An arginine sits partway along a helix of our target, a stress-response A/B barrel domain-containing protein from Gammaproteobacteria. Its long side chain offers a binder both a surface to lean on and a charged tip for hydrogen bonds.

The target sequence: MIRHFVFVKFKDSLSDADVAEMVRLFARMADEIDEVAAFEYGPNNSTEGLTKGLEHCFNLTFATVADRDAYLPHPKHEAFKDVFVPTIADVMVFDYEVAE

The starting binder, a nanobody numbered sequentially along its chain: EVQLVESGGGLVQAGGSLRLFCAASGFDGFKRMIAWLRQAPGKRREWVADIIDESQIFYADSVKDRFTISRDNAKNTVSLQMNSLKPEDTAIYFCARPGGSDLSTNPDDDENYDYWGQGTQVTVSS

Folding the sequences together gives this model.
Amino acid sequence: MIRHFVFVKFKDSLSDADVAEMVRLFARMADEIDEVAAFEYGPNNSTEGLTKGLEHCFNLTFATVADRDAYLPHPKHEAFKDVFVPTIADVMVFDYEVAE
Amino acid sequence: EVQLVESGGGLVQAGGSLRLFCAASGFDGFKRMIAWLRQAPGKRREWVADIIDESQIFYADSVKDRFTISRDNAKNTVSLQMNSLKPEDTAIYFCARPGGSDLSTNPDDDENYDYWGQGTQVTVSS
Repeated sequence: MIRHFVFVKFKDSLSDADVAEMVRLFARMADEIDEVAAFEYGPNNSTEGLTKGLEHCFNLTFATVADRDAYLPHPKHEAFKDVFVPTIADVMVFDYEVAE
Repeated sequence: EVQLVESGGGLVQAGGSLRLFCAASGFDGFKRMIAWLRQAPGKRREWVADIIDESQIFYADSVKDRFTISRDNAKNTVSLQMNSLKPEDTAIYFCARPGGSDLSTNPDDDENYDYWGQGTQVTVSS
């Protein structure tokens, strides 16, 4: 099982409503791709001041490495990136495997 | 074949409540996002709410805190509980499935949806 984390800083030009719409579109993209087993999103609520400005966290779960690898070039993922990538100022991606 | 059928529309006085239902059939695994949209007389269709599951629910600002969307996977139904109804909520309400080959960042755009119900009328009198 693969956990795929995407930590995001949105551009300052985005309103709160713009950010909410991007979260909704991310959730829709994850729902439309069969290889995605689960989707989770949360804004930062840590008070330690250690986010490095990455205040938004998206988490996808894949049952297998093959599912994650099929997701990356998936046409719906590519279409989503065309609207999402222009909205972000910075991103960190971190994947790890979870034992059953 | 995917089919969506709305029910529960009717006439209600301002301040009242209605509950709409969307019955889904023909889905292989009822995992997919379901949306409610509405169309008032002489207006363009507008997005109201989406649900994937209990943790992934989205509302338009105009209905937030008044409407509650929920899903019963055992019955393959999505419900829209509408409270504190206003005359401006008068519309035909549609359930729809997000999908298709094109993507628009405007949730009102029809190209975002690949299946539609026939609609149910909601009329809110003052």

All structures and outcomes here are computed rather than measured, so real binding may differ. That arginine is target Arg28, flanked by Arg24 and the acidic Asp31 and Glu32. Each variant mutates the best binder so far, the parent sequence, and is compared with it.

Would F58L make the binder better? Phe58, in the CDR2 loop, rests against target Val23, Arg24 and Ala27. Probably not; it looks worse. Leucine keeps only Arg24, suggesting that it covers this patch less well than the broad ring.

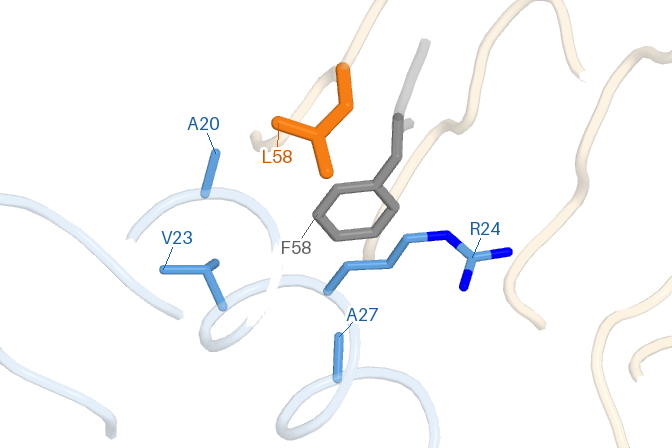
F58L beside target Val23, Arg24 and Ala27, with the old side chain gray, the new one orange and target residues blue. Only one of the repeated predictions is pictured each time, with dashes for its possible hydrogen bonds; the text counts only contacts that most of the models share.

Is M33Q+G100E expected to hold the target more tightly? Met33 in CDR1 lies against target Arg28 and makes a backbone hydrogen bond to Asp31, while Gly100 in CDR3 grazes target Lys76. Seemingly not; its predicted grip loosens sharply. No reliable binding position emerges, and neither mutation can be singled out.

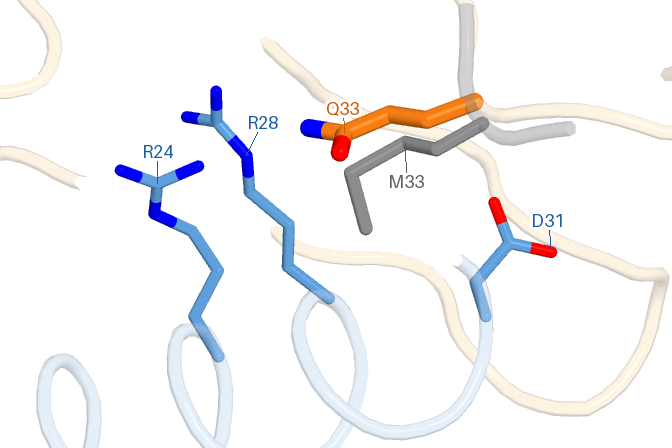
M33Q with target Arg24, Arg28 and Asp31.

Is M33F, which replaces that same methionine against target Arg28, a stronger binder? No, it is predicted to be weaker. The ring keeps the old contacts and adds packing against target Asp31, but binder Thr105 leaves target Val83. Perhaps the extra bulk shifts the fit.

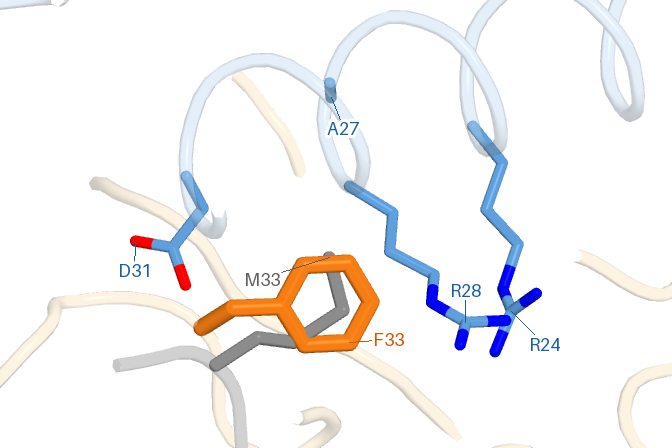
M33F among target Ala27, Arg28 and Asp31.

Is G99S harmful or helpful? The backbone of Gly99 in CDR3 hydrogen-bonds to target Glu32. Harmful, apparently. Serine's backbone bonds to target Arg28 instead, possibly because a side chain restricts the shapes this loop can take.

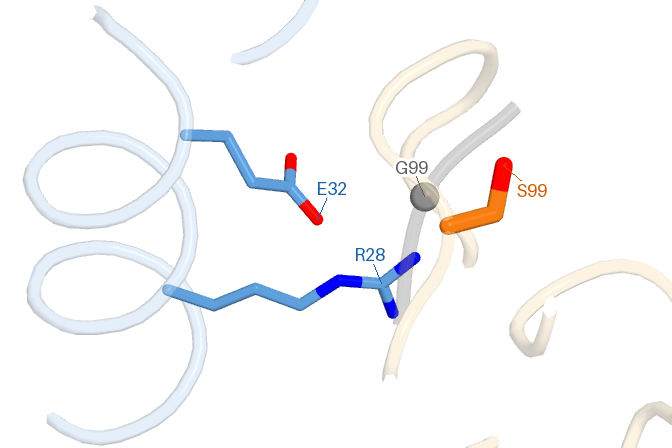
G99S near target Arg28 and Glu32.

Is the nanobody predicted to bind better or worse after R32N+M33N? In CDR1, Arg32 leans on target Glu32, and Met33 on target Arg28. Worse, the prediction says. Both asparagines only skim the helix, probably lacking the reach of the originals.

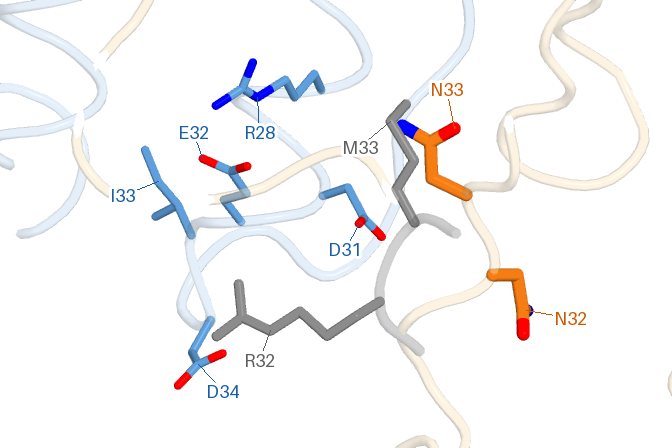
R32N+M33N alongside target Arg28, Asp31 and Glu32.

Would K31Y+G100E improve things? Lys31 in CDR1 brushes target Asp31, Ile33 and Asp34, and binder Gly100 is close to target Lys76. Probably not; it looks far worse, with no dependable placement. Both variants containing G100E fare badly, which casts suspicion on the glutamate without isolating it.

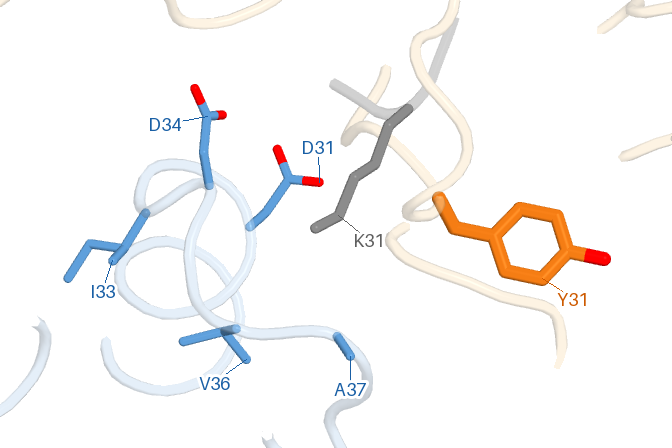
K31Y near target Asp31, Ile33 and Asp34.

Is F58I+G99R predicted to hold on more tightly? Binder Phe58 covers the patch around target Ala27, and binder Gly99 bonds to target Glu32. Seemingly not; the modelled grip is much looser and the geometry uncertain. Both positions have already resisted other substitutions, so either could contribute.

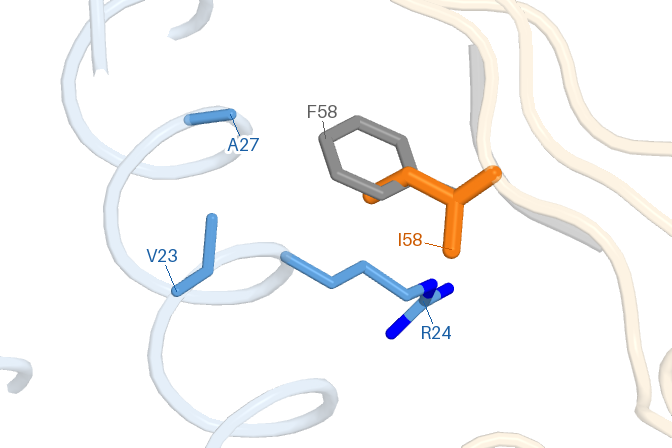
F58I laid onto the parent's pose, with target Val23, Arg24 and Ala27.

Is D50E+G99R a stronger binder? Asp50 in CDR2 forms a salt bridge with target Arg24, while binder Gly99 has its bond to target Glu32. No, it is expected to be far weaker, and no convincing complex forms. Glutamate preserves the charge, so the bulky arginine is a natural suspect, though the longer acid may matter too.

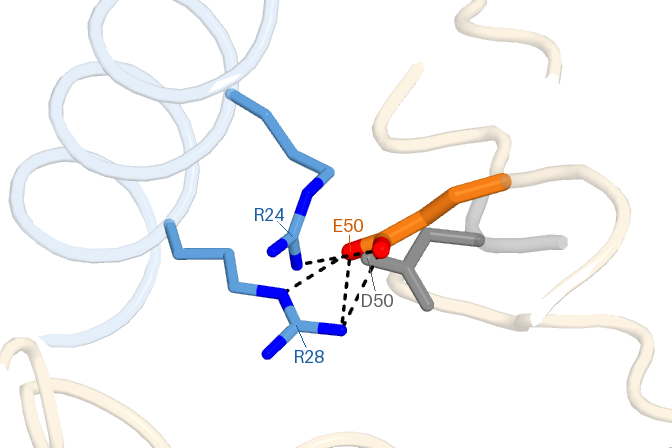
D50E with target Arg24 and Arg28.

Is Q56I+N112T harmful or helpful? Gln56 in CDR2 hydrogen-bonds to the backbone of target Phe39, and Asn112 in CDR3 to target Arg28. Harmful, it appears. Those bonds vanish, leaving only glancing contact. Isoleucine has no polar tip, and threonine may be too short.

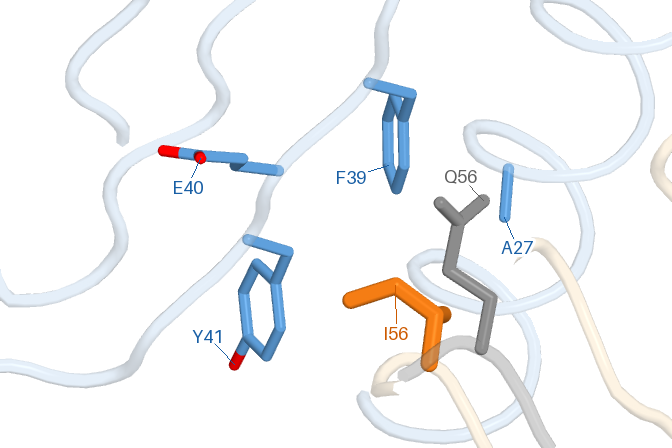
Q56I beside target Phe39 and Tyr41.

Would the computed binding be better or worse after K31V+I52T? Binder Lys31 hovers near target Asp31, while Ile52 in CDR2 presses against target Ala27 and Asp31. Worse, by prediction. Valine finds no lasting contact and threonine scarcely reaches Ala27, so the smaller side chains seem to leave this edge underfilled.

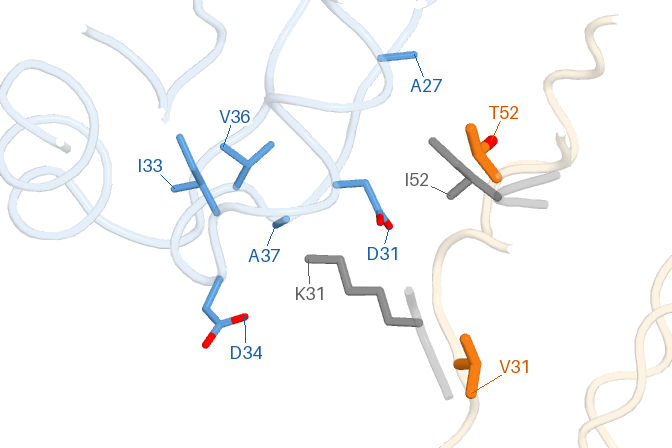
K31V+I52T around target Ala27, Asp31 and Asp34.

Would D102S+L103F make the binder better? In CDR3, Asp102 just brushes target Arg28, and Leu103 touches target Val83. Probably, yes, and this becomes the parent sequence. Ser102 makes a backbone hydrogen bond to target Arg28, while Phe103 settles among target Arg28, Met29, Lys76, Ala79 and Phe80. The ring plausibly fills a largely greasy groove between helices, although the paired mutations leave the credit uncertain.

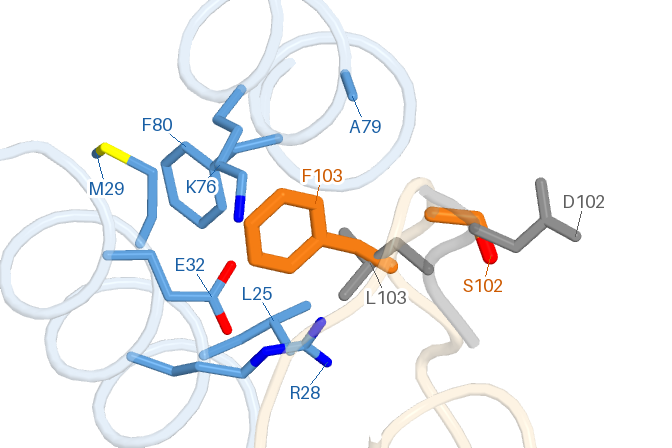
D102S+L103F among target Arg28, Met29, Lys76, Ala79 and Phe80.

Is K31R+S102T expected to grip more tightly? Binder Lys31 hardly meets target Asp31, and Ser102 has its backbone bond to target Arg28. Seemingly yes, as modelled, and both mutations carry forward. Thr102 keeps the bond, while Arg31 lies against target Glu32. Arginine's broad positive tip may suit this acidic patch, though threonine could also be helping.

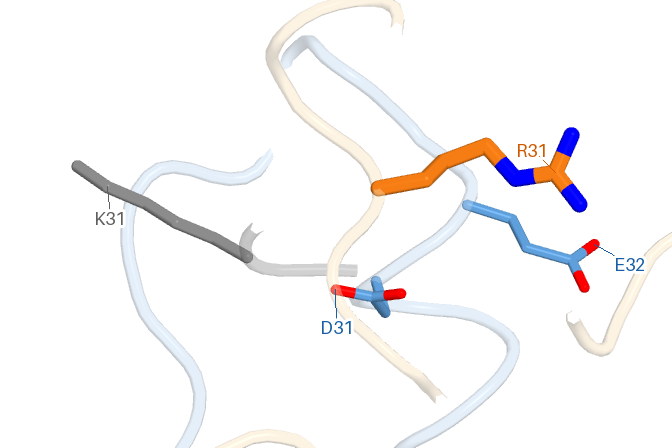
K31R near target Asp31 and Glu32, with the old binder laid onto the new pose.

Is I52F+F103L a stronger binder? Binder Ile52 contacts target Ala27 and Asp31, and binder Phe103 occupies the groove. No, it is computed to be weaker. Phe52 additionally reaches target Phe39, but Leu103 trades the ring's contacts for target Leu25 and Val83. This supports a ring at 103 without proving the case.

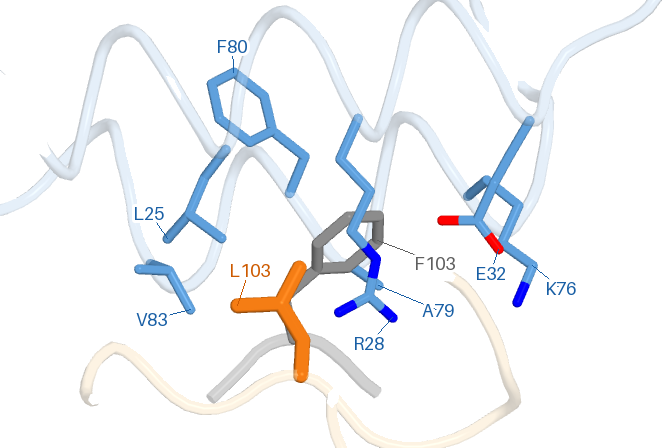
F103L with target Leu25, Arg28, Phe80 and Val83.

Is R31N+D50Q harmful or helpful? Binder Arg31 rests on target Glu32, and binder Asp50 pairs with target Arg24. Very harmful, apparently. Asn31 turns to target Asp31, and Gln50 still touches Arg24 but loses the salt bridge. Each mutation removes a charge that complements the target, which may explain the large drop.

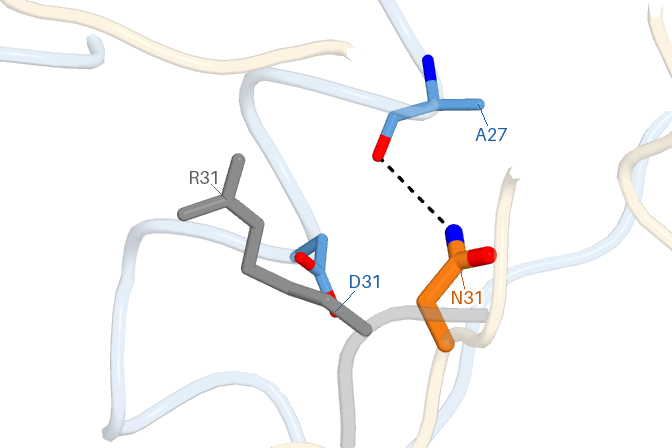
R31N near target Ala27 and Asp31, with the old binder laid onto the new pose.

Would the nanobody be expected to bind better or worse after F58Q+G99Y? Its Phe58 covers target Val23, Arg24 and Ala27, and its Gly99 backbone now bonds to target Arg28 and Glu32. Much worse, in the prediction. There is no trustworthy structure to read, but losing the ring and crowding the glycine's position would fit the earlier results.

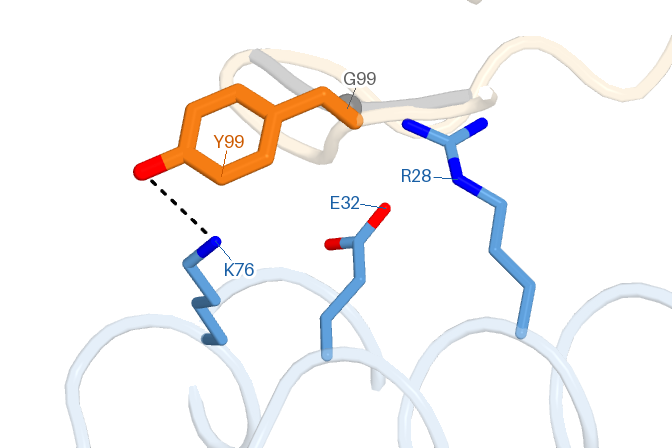
G99Y with target Arg28, Glu32 and Lys76.

Would I52K make the binder better? Its Ile52 puts a hydrocarbon side chain against target Ala27 and the charged Asp31. Probably, yes, and the lysine joins the parent sequence. Lys52 forms a salt bridge with target Asp31, and binder Arg32 gains a hydrogen bond to that residue's backbone, although binder Phe30 and Arg31 let go of target Glu32. Lysine likely supplies both reach and a complementary charge, a combination that threonine and phenylalanine lack.

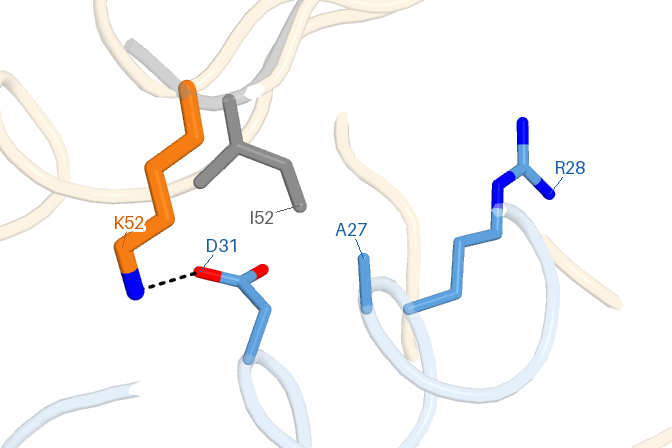
I52K beside target Ala27, Arg28 and Asp31.

Does R32Y+P98K, as modelled, hold the target more tightly? Binder Arg32 now has a salt bridge to target Asp31, and Pro98 in CDR3 sits against target Arg28. Seemingly not; the predicted grip is far looser, with no settled arrangement. Losing the bridge could hurt, as could swapping a rigid proline for a positive charge beside Arg28.

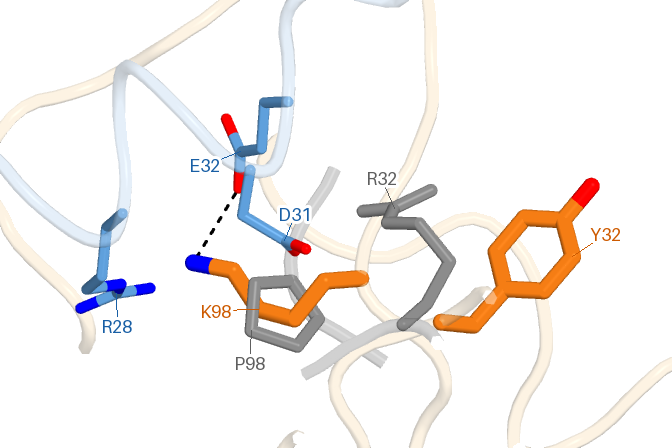
R32Y+P98K with target Arg28, Asp31 and Glu32.

The best design carries K31R+I52K+D102T+L103F. It is predicted to be far better than the start, with a confidently modelled interface.

Its sequence: EVQLVESGGGLVQAGGSLRLFCAASGFDGFRRMIAWLRQAPGKRREWVADIKDESQIFYADSVKDRFTISRDNAKNTVSLQMNSLKPEDTAIYFCARPGGSTFSTNPDDDENYDYWGQGTQVTVSS

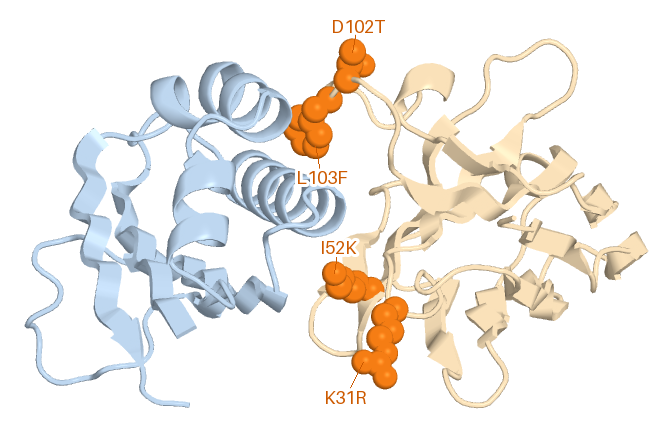
The whole final complex, with the target pale blue, the binder pale orange and side chains that differ from the start as orange spheres.

So what does this target want? The predictions favor a binder that surrounds target Arg28, here using Met33, Pro98, Phe103 and Tyr113. They favor an aspartate at binder position 50, whose salt bridge moves from target Arg24 in the starting design to Arg28 in the final one, and long, positive side chains at binder positions 32 and 52 to meet target Asp31. Aromatic rings appear to suit binder position 103, in the groove between helices, and 58, over target Val23, Arg24 and Ala27. At the edge, binder Gln56 offers a polar tip to the backbone of target Phe39.

The same predictions argue against replacing the binder's Gly99, shrinking its Phe58 or putting a ring in place of its Met33. With less certainty, because those mutations come in pairs, they also discourage an acid at 100, shorter CDR1 side chains and removing the charges that face the target's helix.